Scientist: What is the target?

Colleague: The bacterial biotin carboxyl carrier protein of acetyl-CoA carboxylase. The site spans its N-terminal helices and several strands and loops. All structures and binding outcomes here are computed predictions, not laboratory measurements.

Scientist: The target sequence is: MREWNLEDLKEIISLFSKSNLSELVIESGENKLILKRGDNVVNIISEKEVKKEQGEKESFVKEEEGVYITAPLVGVFYRSPAPGAPPFVEEGDLVEPGQTVCIIEAMKLMNEIKSHVRGRVKKILVDNGQAVEFGQKLFLIETDGNV

The starting minibinder is: GPKYSLAEYRRGAAEFNRAVAKYGVTRASLRRMRVRIPPRSAAALRDAYYVRMMVLARLIRRRFDQ

Structure prediction before any mutation:
């Protein structure tokens, strides 16, 4: 049984070639596709740009009162540890520093995202199963009075 | 920096979400479609996730669109 044909392969190669990735691995049953780029220069450039941008102030609030919890990585947002499980947090819940508020699935890893502040969840800004970007606002935490 | 724009990333996310919704794909099914980007490969995380989402969307359509 083939999971992909030649047209699929061409598209996958095109996606990889245009990217800054150095390796992509696809495994499906008996088939394995590994794409590699023999150039390491891309890693250095991307890391410096990301760190420079992250130096901006996240605690500054303009329109909405509170502090945002933002995505530290790109992935798929999940509100619960498993399908059918209750969400980690709901709007109106109190959260503590270090408390898990969601999962972002990235590169086969389930990354628990923790609150960095104490407060009340005022708004949940992303739907379950939605893709998120680096720096995307996930939660608005009302921190007035350090609750 | 990333080679894929934010607009391209958002379009890819919508396409991926549409494929998942159309075929009722579960989280467990997505894990079995073993599309991996080793940590050292992902210098530009936006590129990594765009590529993964587009590959997964294609594999979902291939497997379930029968």
């Amino acid at each position: 049984m083939r999971e992909w044909n030649l047209e699929d392969l061409k598209e996958i190669i095109s996606l990889f070639s245009k990217s800054n990735l150095s390796e992509l691995v696809i495994e499906s049953g008996e088939n394995k596709l590994i794409l590699k780029r023999g150039d390491n220069v891309v890693n250095i450039i991307s890391e410096k740009e990301v760190k420079k941008e992250q130096g901006e102030k996240e605690s500054f609030v303009k329109e909405e009162e509170g502090v945002y919890i933002t995505a530290p990585l790109v992935g798929v947002f999940y509100r619960s540890p498993a399908p059918g499980a209750p969400p980690f947090v709901e709007e109106g819940d109190l959260v503590e520093p270090g408390q898990t508020v969601c999962i972002i699935e990235a590169m086969k890893l389930m990354n628990e995202i923790k609150s960095h502040v104490r407060g009340r969840v005022k708004k949940i800004l992303v739907d379950n199963g939605q893709a998120v970007e680096f720096g995307q606002k996930l939660f608005l935490i009302e921190t007035d009075g350090n609750v | 920096g990333p080679k894929y724009s934010l607009a391209e990333y958002r379009r890819g996310a919508a396409e991926f979400n549409r494929a998942v919704a159309k075929y009722g794909v579960t989280r467990a099914s997505l894990r079995r479609m073993r599309v991996r980007i080793p940590p050292r490969s992902a210098a530009a995380l936006r590129d990594a996730y765009y590529v993964r989402m587009m590959v997964l969307a294609r594999l979902i359509r291939r497997r379930f669109d029968q």

How would you tag R27N: better, worse or tie?

Colleague: Better, by prediction, so it becomes the baseline. Arg27, in the binder's second helix, only grazes target Met110. The shorter, neutral Asn27 rests against target Phe134 as the binder repositions.

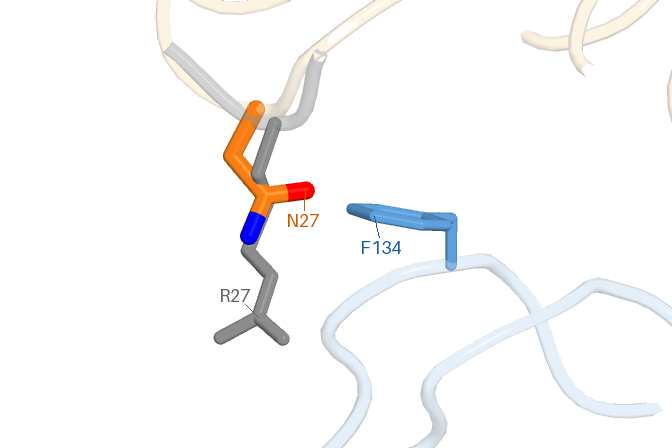
R27N near target Phe134, with the old binder overlaid on the new pose; old side chains are gray, new ones orange and target residues blue. These views use one predicted model apiece and draw its polar contacts as dashes; a bond that most other predictions lack is treated as absent in the text.

Scientist: Would Y9N outcompete the baseline?

Colleague: Plausibly not; they are predicted to be evenly matched, so the baseline stays. First-helix Tyr9 contacts target Val74 and Ala131 and hydrogen-bonds to the Val132 backbone. Asn9 merely brushes Ala131, but binder Tyr50 now meets target Leu15, perhaps compensating.

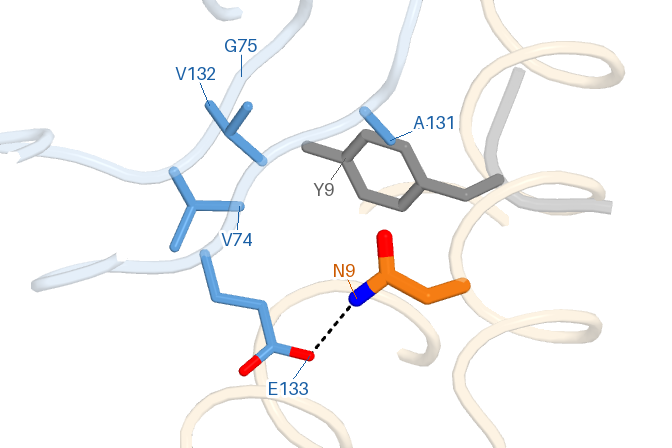
Y9N near target Val74, Ala131 and Val132.

Scientist: Would ordering L59P give me a better binder?

Colleague: No, a far worse one is predicted. Third-helix Leu59 lies against target Trp4, and with proline the complex cannot be placed reliably. Lacking a backbone amide hydrogen, proline probably disrupts the helix.

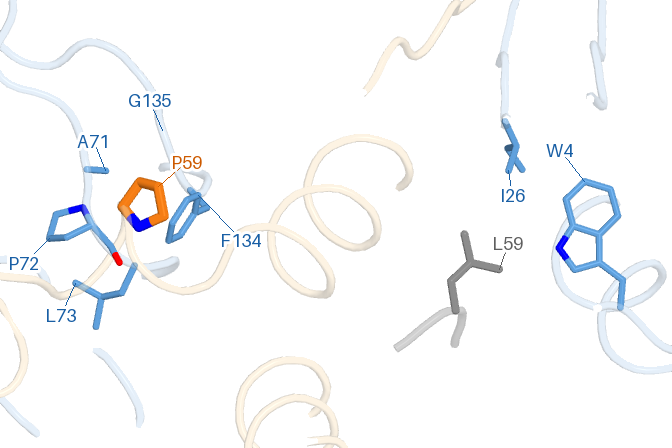
L59P overlaid on the earlier pose, near target Trp4 and Ile26.

Scientist: Any binding benefit from R52Q/M53S?

Colleague: No predicted benefit or harm, so neither is kept. In the third helix, position 52 trades a salt bridge to target Glu133 for contact with Val74 and Phe134. Position 53 loses its faint touch on target Val74. New contacts with target Met107 in the altered pose may offset these losses.

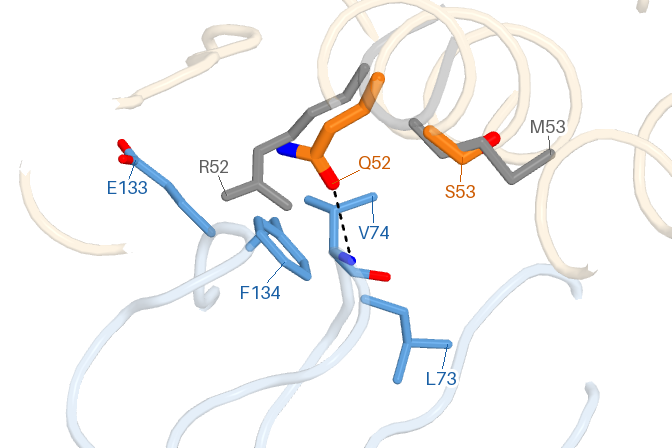
R52Q/M53S near target Val74, Glu133 and Phe134, with the old binder overlaid.

Scientist: Which tag fits Y9F/I37A?

Colleague: Predicted better, and both enter the baseline. Phe9 gives up tyrosine's hydrogen bond but covers target Val74, Gly75 and Ala131, a nonpolar patch suited to a plain ring. On the binder's strand, Ala37 only skims target Leu21 and Leu24, which isoleucine contacts more fully. Neither change can be credited alone.

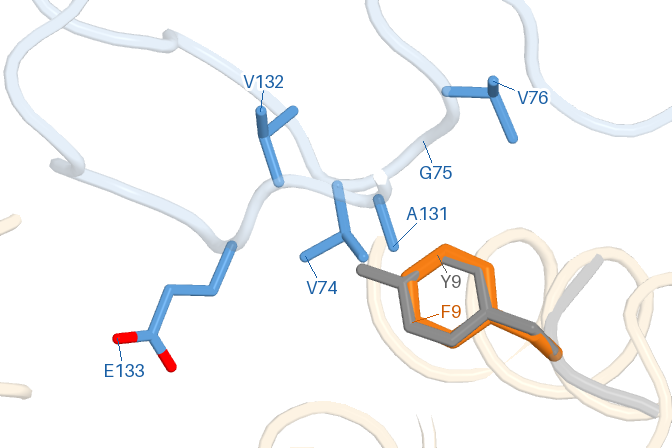
Y9F near target Val74, Gly75 and Ala131.

Scientist: Would V25L/P38K beat that baseline?

Colleague: Yes, it is expected to, and both carry forward. Loop position 25 grazes target Phe134 either way. Pro38 leans on target Glu23, whereas Lys38 adds backbone hydrogen bonds with Ser22 and Glu23. Removing proline frees an amide for strand pairing, a plausible explanation, though this change is not isolated.

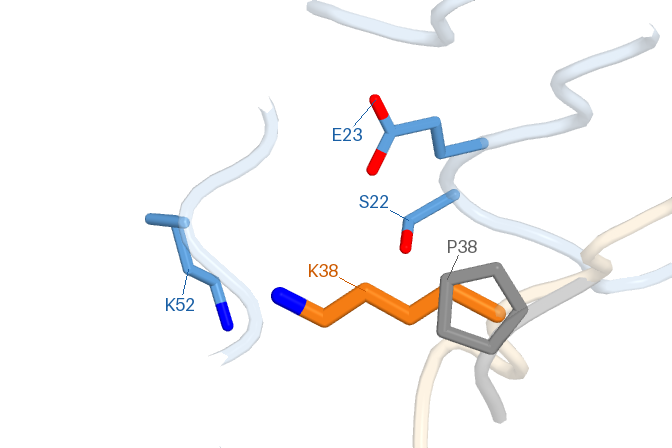
P38K near target Ser22 and Glu23.

Scientist: Is K38N/A48K an upgrade worth ordering?

Colleague: No, it is modelled as worse. Asn38 keeps the backbone pairing and hydrogen-bonds to target Glu23. Third-helix Lys48, like alanine, brushes target Leu21, and just reaches Glu133. The loss may lie in the first helix, where contacts with target Val76 and Met107 drop away.

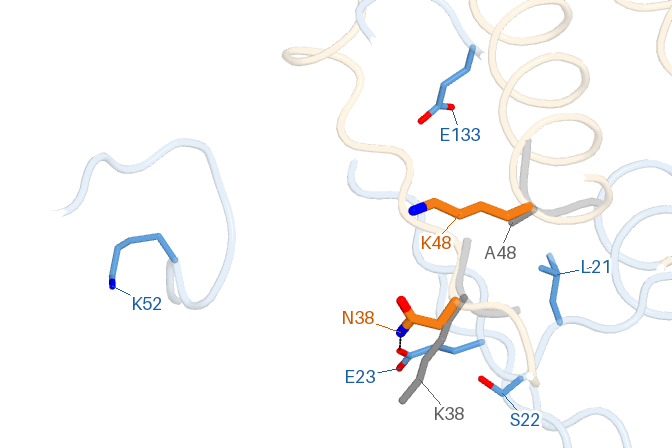
K38N/A48K near target Leu21, Ser22, Glu23 and Glu133.

Scientist: Does binding gain from A57V/R63L?

Colleague: No, the pair is a predicted liability. Both sit in the third helix, where position 57 has no lasting target contact either way. Leu63 cannot replace arginine's salt bridge to target Glu3, which may contribute.

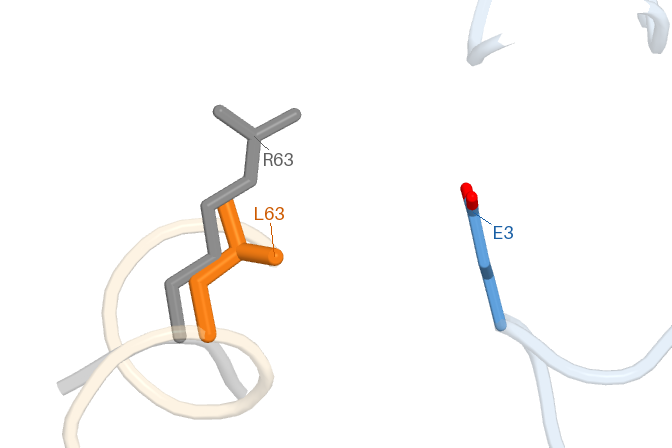
R63L near target Glu3.

Scientist: Better, worse or tie for M53F?

Colleague: Worse, in the prediction. Met53 sits against target Val74, while Phe53 meets Val76 instead. The binder moves, and its Phe9 also loses target Val74, suggesting the rigid ring crowds this patch.

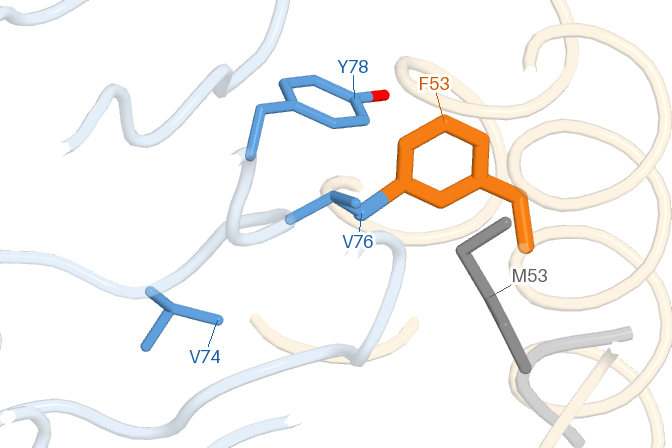
M53F near target Val74, Val76 and Tyr78.

Scientist: Would A44Y outcompete the baseline?

Colleague: Plausibly not; the prediction is a draw, so alanine stays. Either residue in this binder loop contacts target Asn20, and the larger ring finds no additional partner.

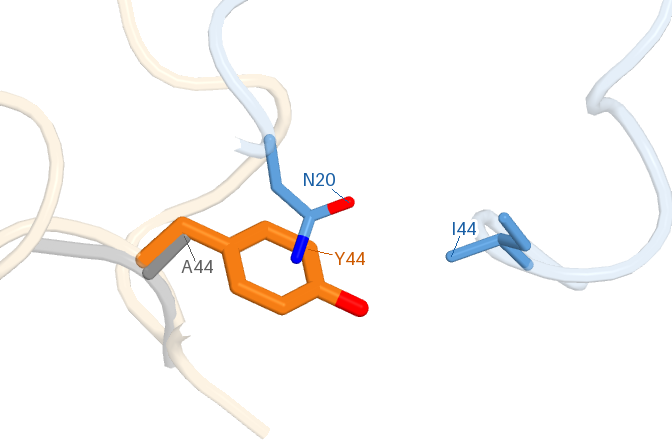
A44Y near target Asn20 and Ile44.

Scientist: Would ordering F9Q/Y49H get me something better?

Colleague: No, it is expected to be far worse. Phe9 covers its nonpolar patch, while third-helix Tyr49 lies along target Ala131, Val132 and Glu133 and hydrogen-bonds to Gln136. Neither replacement holds a contact, and the binder shifts. Since Y9N ties on an earlier baseline, polarity at position 9 is not a sufficient explanation.

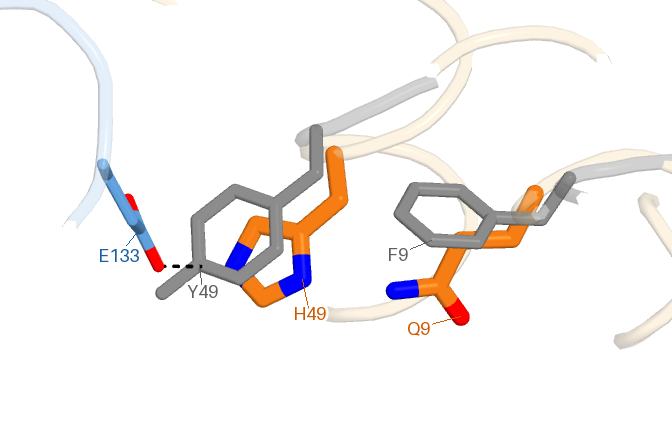
F9Q/Y49H near target Glu133, with the old binder overlaid.

Scientist: Any benefit from N17K/L25F?

Colleague: None; a large loss is predicted. First-helix Asn17 contacts target Leu73 and Val74, hydrogen-bonding to the latter's backbone. Lys17 only grazes target Gln130 in a changed pose, and Phe25 loses leucine's light touch on target Phe134. Either bulkier residue could be responsible.

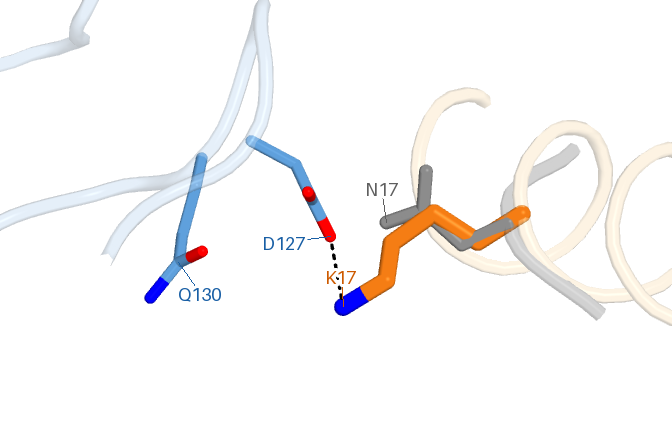
N17K near target Asp127 and Gln130, with the old binder overlaid.

Scientist: How would you tag R11F/V35L?

Colleague: Far worse, as modelled. First-helix Arg11 contacts target Met107, and strand residue Val35 contacts target Ile26. The variant has no trustworthy placement, so contacts cannot explain the result, though leucine generally favors strands less than valine.

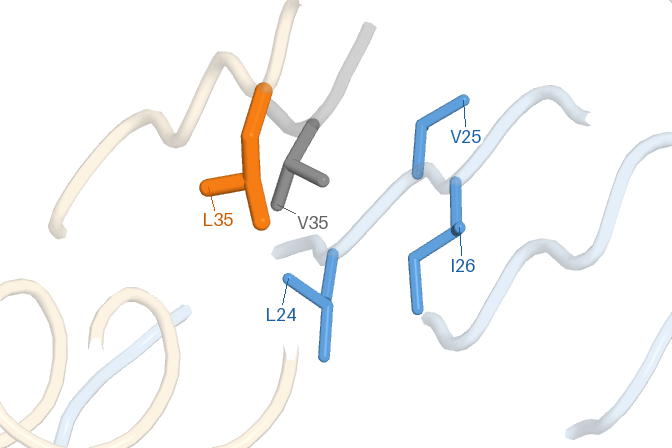
V35L overlaid on the earlier pose, near target Leu24, Val25 and Ile26.

Scientist: Could F16Y/Y49H outcompete the baseline?

Colleague: No, it is predicted to lose. First-helix position 16 retains target Val74, and His49 keeps most of tyrosine's contacts, including the bond to target Gln136. However, binder Arg10 and Arg11 lose target Met107. The cause is unclear.

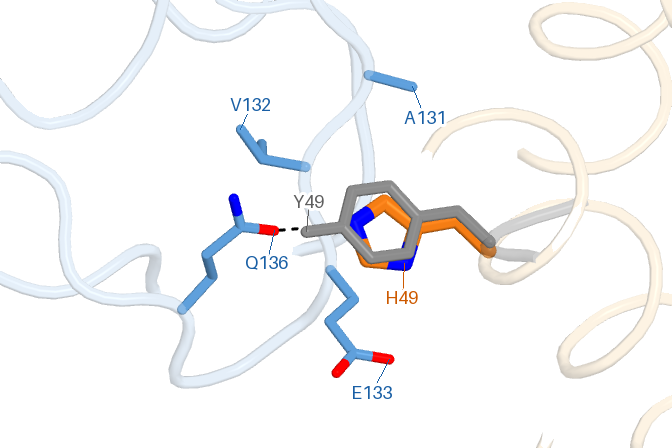
Y49H near target Ala131, Val132, Glu133 and Gln136.

Scientist: Would ordering R52Q alone give me a better binder?

Colleague: No, a worse one is predicted. The salt bridge to target Glu133 goes, and Gln52 finds no stable partner as the binder moves. The charge pair seems useful here, although the earlier tie with M53S suggests its value depends on context.

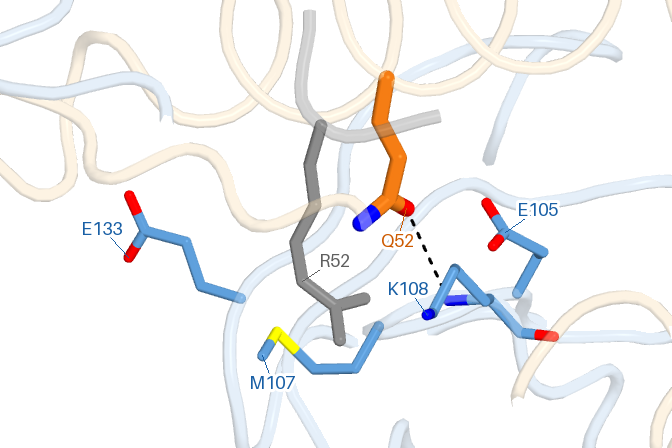
R52Q near target Glu105, Met107 and Glu133.

Scientist: Does N17W/R40V help binding?

Colleague: No, it is a predicted setback. Trp17 loses asparagine's contacts, and the binder is displaced. Loop residue Val40 keeps arginine's backbone bond with target Asn20 and removes a positive charge near target Arg37. That seems mild, so position 17 is the likelier, though unproven, cause.

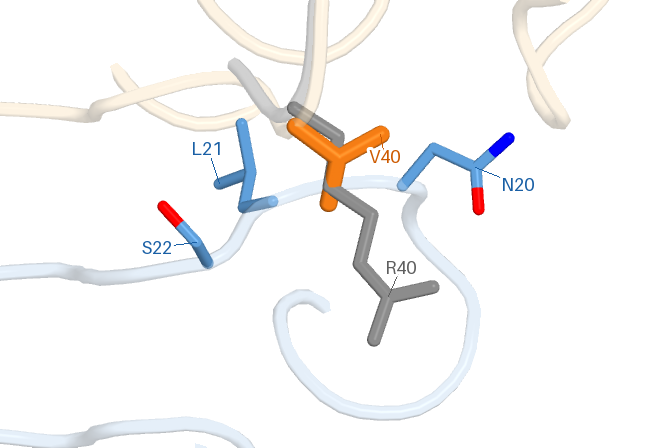
R40V near target Asn20, Leu21 and Ser22, with the old binder overlaid.

Scientist: And your tag for A7E/R34G?

Colleague: Predicted better, so both are kept. First-helix position 7 makes no consistent target contact either way. Loop residue Gly34 loses arginine's salt bridge to target Glu27 but preserves their backbone bond. Binder Arg40 gains a salt bridge to target Asp39, though the local contacts do not explain the improvement.

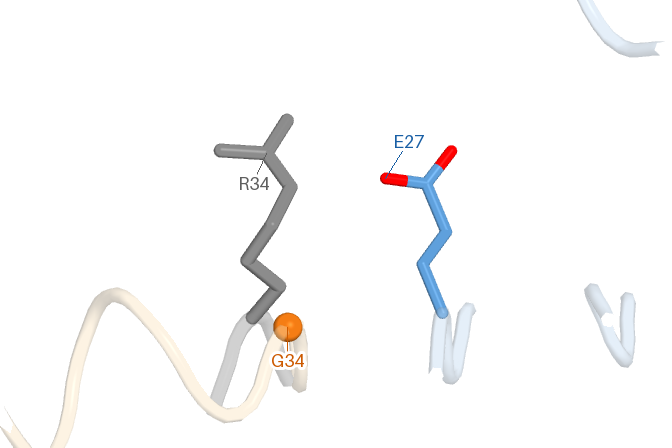
R34G near target Glu27.

Scientist: Which design is best overall?

Colleague: That one, combining A7E/Y9F/V25L/R27N/R34G/I37A/P38K. It is predicted to bind far better than the start, with a confidently modelled interface.

Its sequence is: GPKYSLEEFRRGAAEFNRAVAKYGLTNASLRRMGVRAKPRSAAALRDAYYVRMMVLARLIRRRFDQ

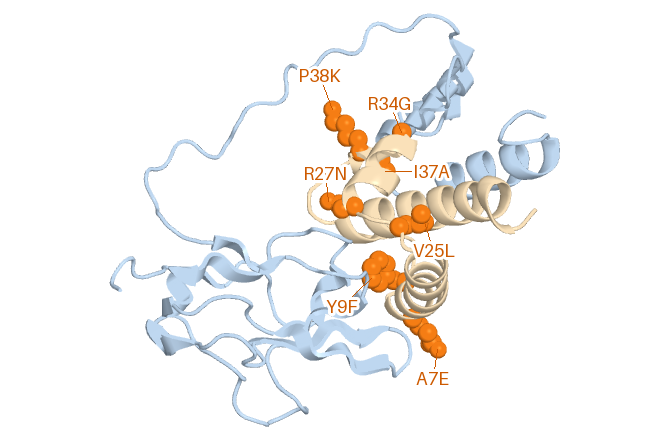
The final complex, with the target pale blue, the binder pale orange and side chains differing from the start as orange spheres.

Scientist: What does this target want from a binder?

Colleague: The predictions favor a strand pairing with the target's Ser22 to Glu27 stretch, with a free backbone amide at binder position 38. They favor nonpolar cover for target Val74 from Phe9, Phe16 and Met53, alongside compact, hydrogen-bonding Asn17. Asn27 suits target Phe134, and Tyr49 lies along target Ala131 to Glu133.

In the binder's third helix, Val51, Met54, Val55 and Leu59 meet the target's hydrophobic N-terminal face, while Arg52, Arg58, Arg62 and Arg63 pair with its Glu133, Asp8 and Glu3.

The predictions argue against proline at binder position 59, phenylalanine at 53 and losing Arg52 without compensation. More tentatively, because these come from paired changes, they disfavor bulkier residues at 17, histidine at 49 and replacing Arg11, Val35 or Arg63.